Our target is a histidine phosphatase family protein from Intrasporangiaceae, with this sequence: MSDLQCPATLLVARDGHAAFAHPGLLTDDGGWLTDVGATQMVVLADRLAADPSVRIAAVYTSPLARSVQSGRLVSETLGVPHEVVGGLEERSVGELVGQRVGHPVMAHVMHAWLTGDLSATVPGAEDGHQVVWRARQAMEAIADQHRGESVLVLAHRWIMAVVLPRLCHNVRDDLAVDHVVPHGVPARVRVDADGWVMDDWPGHPPPQGSKG

Our starting design is a minibinder of 94 residues: GAEAAAAKILEMIKQAKTATPEEREALRKEIIKLFEKYGLAAAEKLAENEEFQKLMGGYAEAFQDMVPRQAKKGKKIKPEALVAVLVPDESDEQ

Modelled complex:
């Protein structure tokens, strides 16, 4: 008979729309929240405040400026603490900094991660194993603080697309290859002693499946 | 009217999927004009459209969340915020 443990619940959403100093170029810069991004975060906060089935205890963000700005807006609206957590940063672009978004090497690496080859990498950048490891550590640390509670985690496109499916045992690792990650629409994941489970993915329930 | 505007916006969203960045920017500007002219009514008709919902997935959900916000406290969402959800720009491709 296993021990009962109250699960921690993480609502994980992509932070708000951001601007960067050089539009259209790959960068590791933090960016800054646009007026659209601010609207997206207020909409998210209002939705969470209106949902009686959810009580958010805290908001966690990556240290990237756009995420900190996003978390501040949500936490102020909800009246809860905001904490910055290392390890949730977006994937780095390495030596491709300054190349166009959509650069074929970056696109190849991201597709490789989505479909199971986490060893693919751009020179000077982390590979997928490193990104999954650091994001998992951050999410585990958050969950350890919130047994029996729900929190909001604001993160990034590739953190959600690559890491969340691999974190959860009830979905395929390649879940996101055909799914888009909108700003401010949470996935719902929970964890207890038996591991991580994904309950919701943005836009539709996750496909049922085993790790492939 | 609003329904015809929503249908036109849906076609532009489809065009944007294979468009160059410059073409997408032109499409965003045209969609903004339609929202300026037909307001929230066009946005509501688009949000209700089943083809839109199927095509856009999680972005349809994000858009649907933004549209009813207008009823709360009389605030209006600028057309640019609606369009940013519908036609991603290069910052979304980071």
């Amino acid at each position: 008979m296993s021990d009962l443990q109250c699960p921690a619940t993480l609502l994980v959403a992509r932070d708000g729309h951001a601007a960067f100093a050089h539009p259209g170029l790959l960068t590791d810069d933090g960016g800054w929240l646009t007026d659209v991004g601010a609207t997206q975060m207020v909409v998210l906060a209002d939705r969470l405040a209106a949902d009686p089935s959810v009580r958010i205890a805290a908001v966690y963000t990556s240290p990237l400026a756009r995420s900190v700005q996003s978390g501040r807006l949500v936490s102020e609206t909800l009246g809860v603490p905001h904490e910055v957590v290392g390890g949730l940063e977006e994937r780095s672009v390495g030596e491709l900094v300054g190349q166009r978004v959509g650069h074929p090497v970056m696109a190849h690496v991201m597709h490789a991660w989505l479909t199971g080859d986490l060893s693919a990498t751009v020179p000077g950048a982390e590979d997928g194993h490193q990104v999954v490891w650091r994001a998992r550590q951050a999410m585990e640390a958050i969950a350890d603080q919130h047994r029996g509670e729900s929190v909001l985690v604001l993160a990034h496109r590739w953190i959600m697309a690559v890491v969340l499916p691999r974190l959860c045992h009830n979905v395929r690792d390649d879940l996101a290859v055909d799914h888009v990650v909108p700003h401010g629409v949470p996935a719902r994941v929970r964890v207890d002693a038996d591991g991580w489970v994904m309950d919701d993915w943005p836009g539709h329930p996750p496909p049922q499946g085993s790790k492939g | 009217g609003a329904e015809a505007a929503a249908a036109k916006i849906l076609e532009m969203i489809k065009q944007a999927k294979t468009a160059t960045p410059e073409e997408r920017e032109a499409l965003r500007k045209e969609i903004i004009k339609l929202f300026e002219k037909y307001g929230l009514a066009a946005a509501e008709k688009l949000a209700e459209n089943e083809e839109f919902q199927k095509l856009m997935g999680g972005y349809a959900e994000a858009f649907q969340d933004m549209v009813p916000r207008q009823a709360k406290k009389g605030k209006k969402i600028k057309p640019e915020a609606l369009v940013a959800v519908l036609v991603p720009d290069e910052s979304d491709e980071q």

The site has two parts. On one side, a target helix presents Val36, Thr39, Val43, Asp46 and Arg47, near a largely hydrophobic loop running from Val180 to Pro186. The binder meets this surface with its fifth and sixth helices. On the other side, the binder's tail, residues 89 to 94, lies among more polar target residues, including Arg14, His17, Arg100 and Arg157.

None of these binders has been made or tested; every structure and binding effect is a prediction. We compare each mutant with the template, meaning the best design so far.

## Mutant 1: positions 61 and 94

Swap in glutamine in place of Glu61 and phenylalanine in place of Gln94, and the binder is predicted to bind much like the template. On helix 5, Gln61 still rests against target Val185 but lacks the hydrogen bond to the Gly203 backbone. At the tail's tip, Phe94 keeps target Phe20 and Trp158 while losing hydrogen bonds to Leu25, Thr27 and Arg91. Gains elsewhere, including a salt bridge from binder Asp92 to target Arg14, may compensate. We keep the starting design.

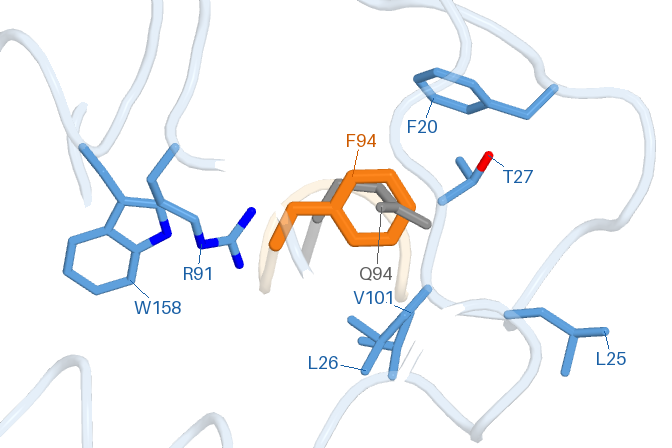
Phenylalanine (orange) in place of Gln94 (gray), with target residues including Phe20, Leu25 and Trp158 in blue. Throughout, dashed lines are the polar contacts of just the one model drawn; the text counts only contacts that most of the models share.

## Mutant 2: position 65

Tyrosine in place of Asp65 is evaluated next, and the predicted effect is strongly favorable. The aspartate, on helix 5, makes a salt bridge with target Arg47. Tyrosine hydrogen-bonds to that arginine and also reaches target Val43 and Val185. The likely advantage is a ring that covers hydrophobic surface while still offering a polar group. Tyr65 joins the template.

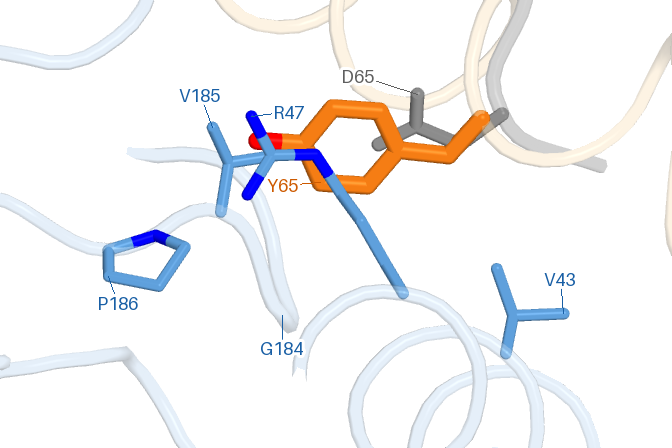
Tyrosine in place of Asp65, with target Val43, Arg47 and Val185.

## Mutant 3: position 61

With glutamine in place of Glu61, now on its own, the modelled interaction is badly undermined. The packing against target Val185 and the hydrogen bond to Gly203 give way to glancing contact, and binder Arg69 loses its salt bridge to target Asp46. Since mutant 1 tolerates this substitution, its cost seems to depend on the rest of the binder. Glu61 stays.

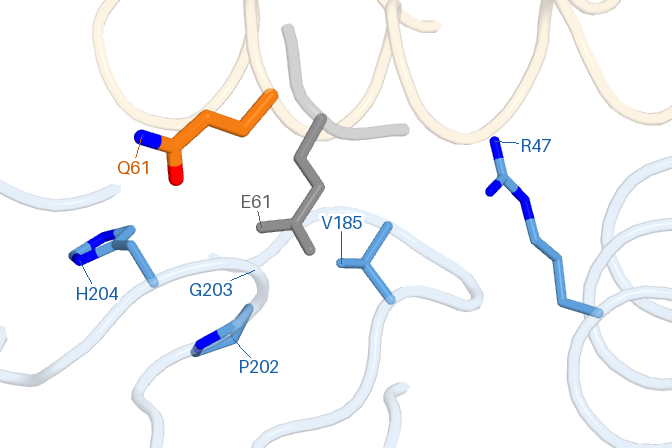
Glutamine in place of Glu61, with target Val185, Pro202 and Gly203.

## Mutant 4: position 94

Next entry, tryptophan in place of Gln94. Predicted effect: strongly unfavorable for binding. The glutamine lies against target Phe20 and Val101 and hydrogen-bonds to the backbone of Leu25 and Thr27. With tryptophan, the binder cannot be placed reliably. Phenylalanine also gives up those bonds in mutant 1, so the extra bulk may matter, though the backgrounds differ. We keep Gln94.

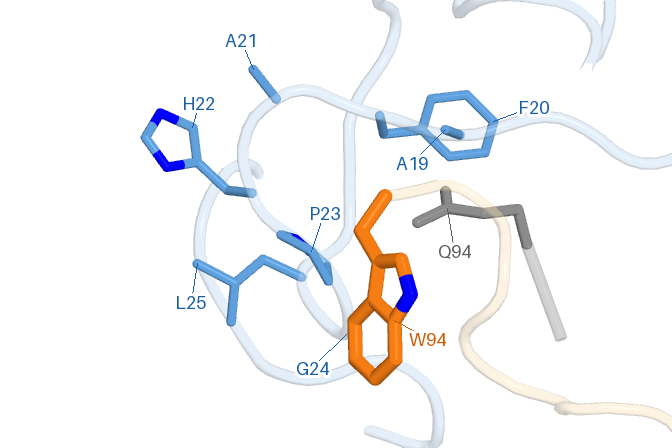
Tryptophan in place of Gln94, overlaid on the template's pose, with target Phe20, Gly24 and Leu25.

## Mutant 5: positions 77 and 94

The binder now takes glycine in place of Ile77 and valine in place of Gln94. What follows for predicted binding is severe impairment. In the template, Ile77 reaches from a loop to target Thr39. Glycine has no side chain to do that, and valine lacks glutamine's hydrogen-bonding amide. The mutant's pose is uncertain, and either change could be responsible. Neither is kept.

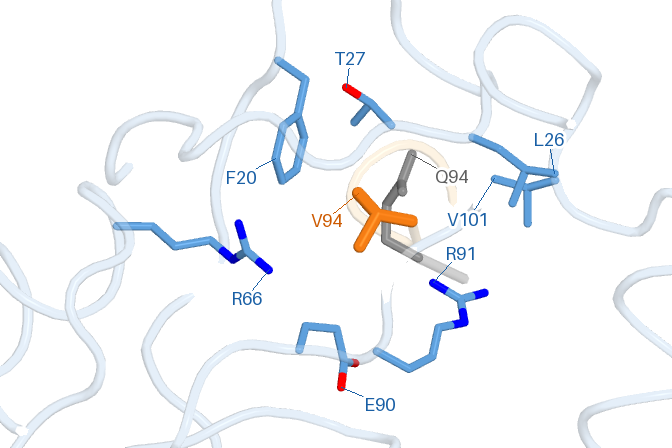
Valine in place of Gln94, with target Phe20, Thr27 and Arg91.

## Mutant 6: position 59

Put arginine in place of Tyr59 and we end up with a weaker binder, by prediction. The tyrosine, on helix 5, sits against target Val180 and Pro182, which arginine only brushes. This nonpolar patch probably suits a flat ring better than a flexible, charged chain. Tyr59 remains.

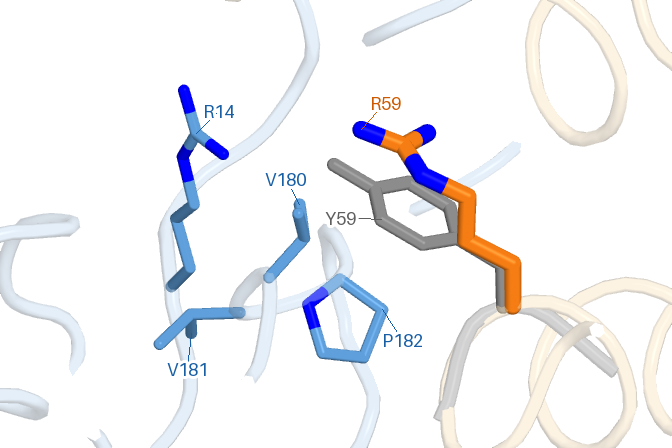
Arginine in place of Tyr59, with target Val180, Val181 and Pro182.

## Mutant 7: position 62

Proline in place of Ala62 is assessed, and the computed call is strongly unfavorable. The alanine only grazes target Pro182, His183 and Val185, yet the mutant has no dependable pose. Proline lacks the backbone amide hydrogen that a helix uses, so it plausibly distorts helix 5 and displaces its binding residues. We retain alanine.

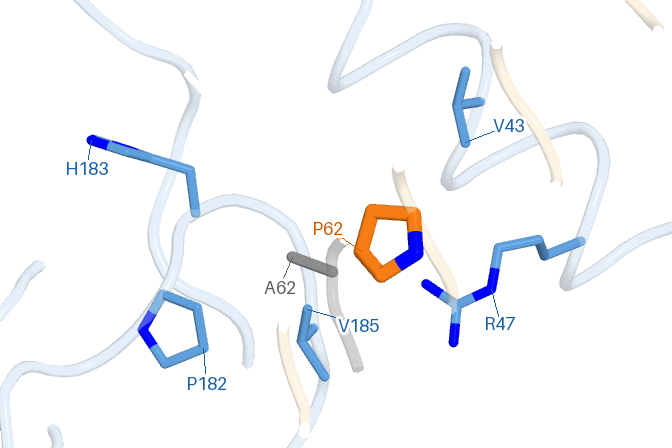
Proline in place of Ala62, with target Pro182, His183 and Val185.

## Mutant 8: position 93

Due to phenylalanine in place of Glu93, the predicted interaction is reinforced. This tail residue trades contact with target Val101 for contact with Val180, and its backbone gains a hydrogen bond to target Arg157. The ring may find a better hydrophobic seat and settle the main chain as it does so. Phe93 is carried forward.

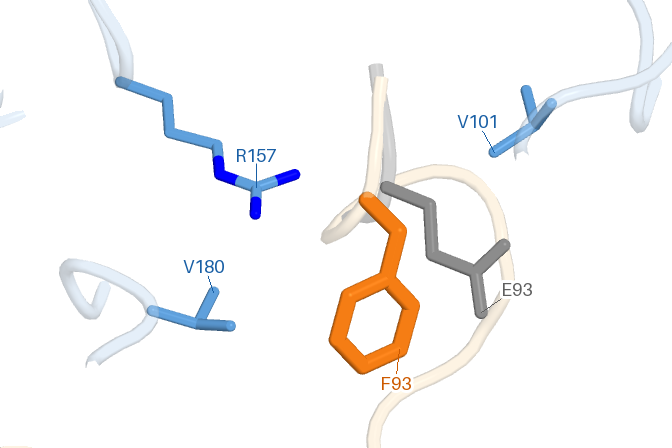
Phenylalanine in place of Glu93, with target Val101, Arg157 and Val180.

## Mutant 9: positions 75 and 93

This entry has threonine in place of Lys75 and tryptophan in place of Phe93. Expected effect: strongly unfavorable for binding. Loop position 75 loses only a faint contact with target Asp46. Trp93 lies against target Val101, giving up Val180 and the bond to Arg157, and the tail loses packing against target His17. The larger ring may unsettle the tail, but we cannot separate the two substitutions. The template is unchanged.

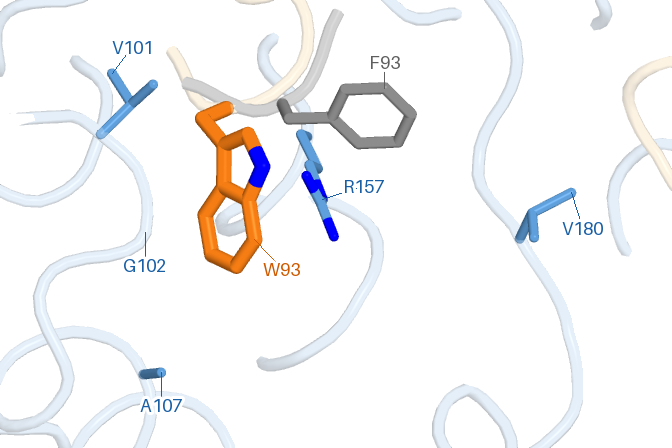
Tryptophan in place of Phe93, with target Val101, Arg157 and Val180.

## Mutant 10: position 92

We change the tail by putting glutamate in place of Asp92, and predicted binding is impaired. Glutamate keeps the hydrogen bonds to target Arg14 and His183 and even adds a salt bridge to Arg14. Its neighbor, binder Ser91, exchanges a hydrogen bond to target Ala18 for one to His17. These contacts do not readily explain the decline. Asp92 stays.

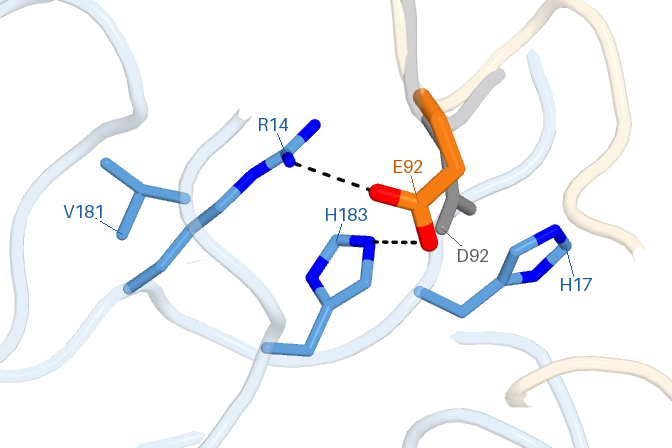
Glutamate in place of Asp92, with target Arg14, His17 and His183.

## Mutant 11: positions 84 and 89

Swap in serine in place of Ala84 and glycine in place of Asp89, and the binder is predicted to be far weaker. In the template, Ala84 on helix 6 meets target Val36, while Asp89 hydrogen-bonds to target His17. The mutant's placement is too uncertain to interpret. A hydroxyl facing valine could hurt, as could a more flexible tail without its carboxylate. Both substitutions are dropped.

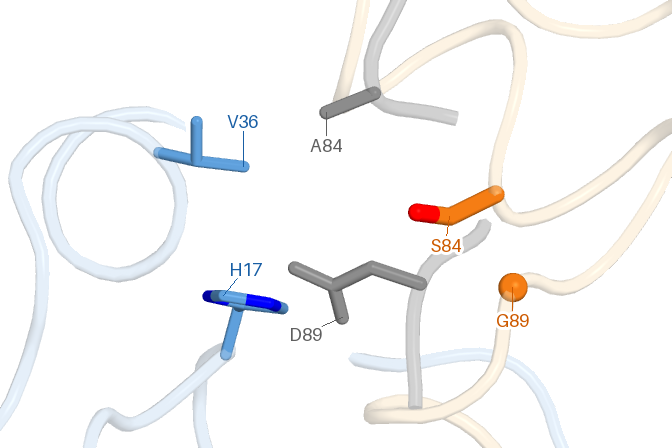
Glycine in place of Asp89 and serine in place of Ala84, with target His17 and Val36.

## Mutant 12: positions 68 and 69

Glutamate in place of Pro68 and tyrosine in place of Arg69 are evaluated together, and the prediction is favorable. The proline makes no lasting target contact, whereas Glu68 forms a salt bridge with target Arg47. Tyr69 gives up arginine's salt bridge to target Asp46 but spreads across Val42, Val43 and Asp46, and binder Lys72 takes over the bridge. Removing proline may also steady helix 5. The credit belongs to the pair, and both enter the template.

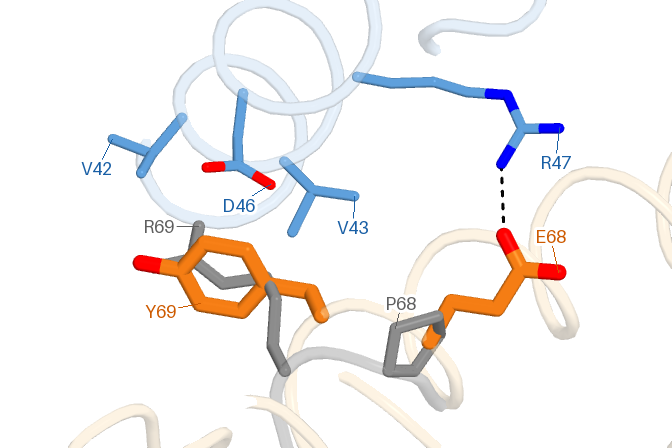
Tyrosine in place of Arg69 and glutamate in place of Pro68, with target Val42, Val43, Asp46 and Arg47.

## Mutant 13: position 66

With leucine in place of Met66, the computed interaction is essentially undisturbed. From helix 5, methionine touches target Gln40 and Val43, while leucine keeps only Val43. Hydrophobic contact with that valine may be enough, and a new salt bridge from binder Lys73 to target Asp46 may offset any loss. The template keeps Met66.

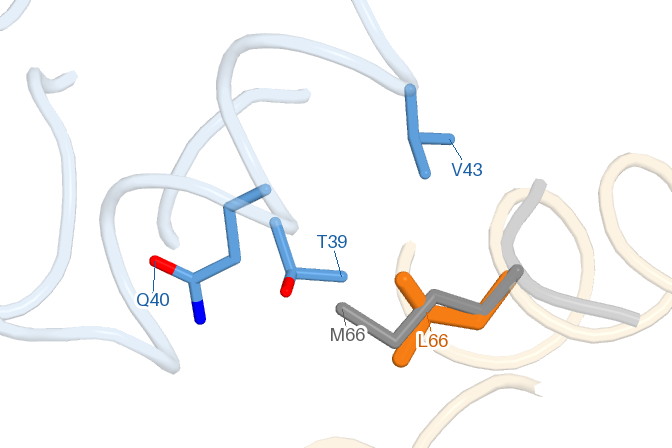
Leucine in place of Met66, with target Thr39, Gln40 and Val43.

## Mutant 14: position 58

Here the entry is valine in place of Gly58. Modelled effect: strongly unfavorable for binding. Glycine, on helix 5, just skims the target, whereas valine presses against target Pro182, Pro202 and Gly203. Meanwhile binder Tyr59 loses target Val181, and binder Ile77 loses target Thr39. A branched side chain may act as a wedge where the helix needs to approach closely. Gly58 remains.

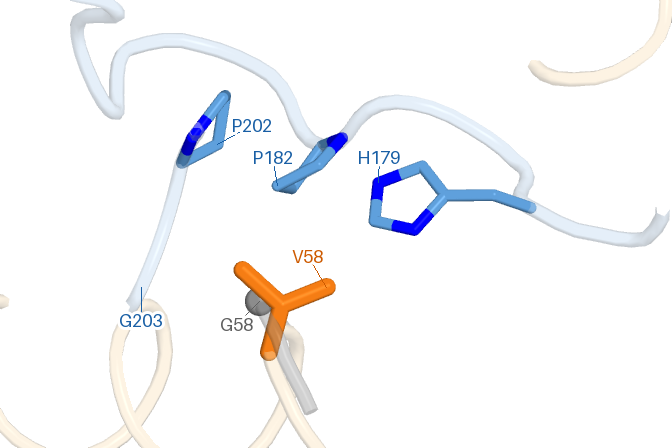
Valine in place of Gly58, with target Pro182, Pro202 and Gly203.

## Mutant 15: positions 81 and 90

The binder receives glycine in place of Ala81 and lysine in place of Glu90. What follows is a large predicted loss of binding. On helix 6, the alanine's contact with target Thr39 disappears. In the tail, lysine loses the contact with target Gly24 and the salt bridge to Arg100. Reversing a charge near arginine and loosening a helix are both plausible causes. Neither substitution goes forward.

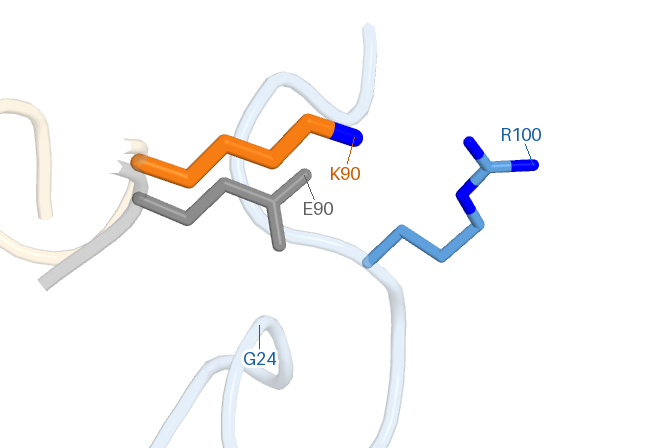
Lysine in place of Glu90, with target Gly24 and Arg100.

## Mutant 16: positions 65 and 92

Put valine in place of Tyr65 and histidine in place of Asp92, and the binder is expected to end up weaker. Val65 still touches target Arg47 but loses the hydrogen bond to it and the reach to Val185. Binder Glu68 also loses its salt bridge. His92 preserves the hydrogen bonds to target Arg14 and His183. That points toward position 65, although mutant 10 warns that position 92 can keep its bonds and still fare worse. The template stands.

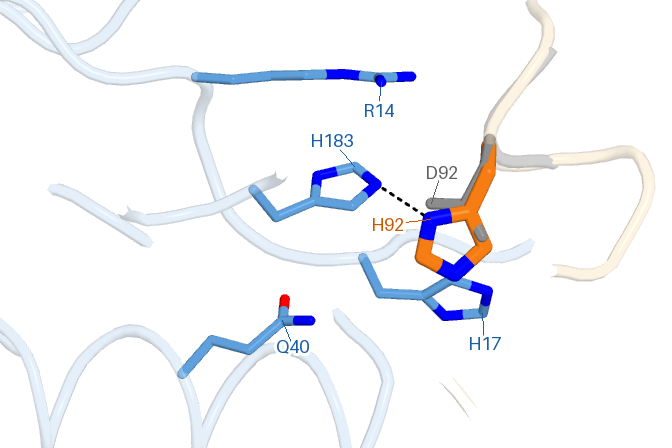
Histidine in place of Asp92, with target Arg14, His17 and His183.

## What this target wants

The best design overall carries Tyr65, Glu68, Tyr69 and Phe93, and is predicted, with a confidently modelled interface, to bind far better than the start: GAEAAAAKILEMIKQAKTATPEEREALRKEIIKLFEKYGLAAAEKLAENEEFQKLMGGYAEAFQYMVEYQAKKGKKIKPEALVAVLVPDESDFQ

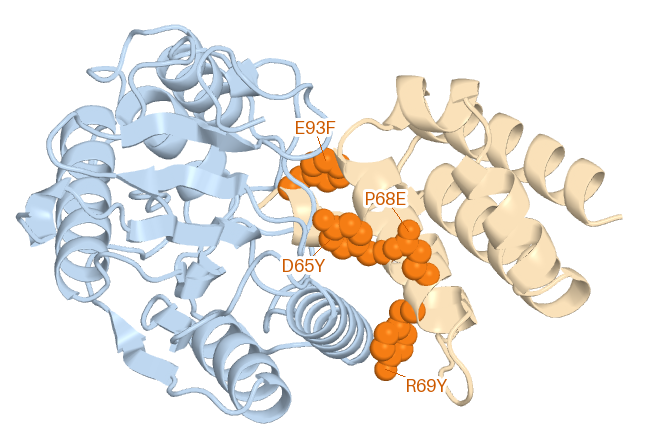
The whole final complex, with the target pale blue, the binder pale orange and side chains that differ from the start as orange spheres.

On the binder's helix 5, the predictions favor aromatic rings over hydrophobic target surface: Tyr59 against Val180 to Pro182, Tyr65 against Val185 and Arg47, and Tyr69, tested only with Glu68, against Val42 and Val43. Around them, binder Glu61, Glu68 and Lys72 partner the target's Gly203 backbone, Arg47 and Asp46, respectively. Position 66 accepts methionine or leucine. Binder Ile77, Ala81 and Ala84 add nonpolar contacts with target Thr39 and Val36, though none is tested alone.

In the tail, the predictions favor acidic residues at 89, 90 and 92, facing the target's histidines and arginines, with aspartate preferred over glutamate at 92. Phenylalanine suits position 93, and glutamine at 94 supplies hydrogen bonds to the target backbone.

They argue against bulk at 58, arginine at 59, glutamine alone at 61, proline at 62 and tryptophan at 94. Paired substitutions also cast doubt on tryptophan at 93, lysine at 90 and glycine at 77, 81 or 89. Added contacts do not guarantee better predicted binding here: a side chain also appears to need to leave its neighbors well seated.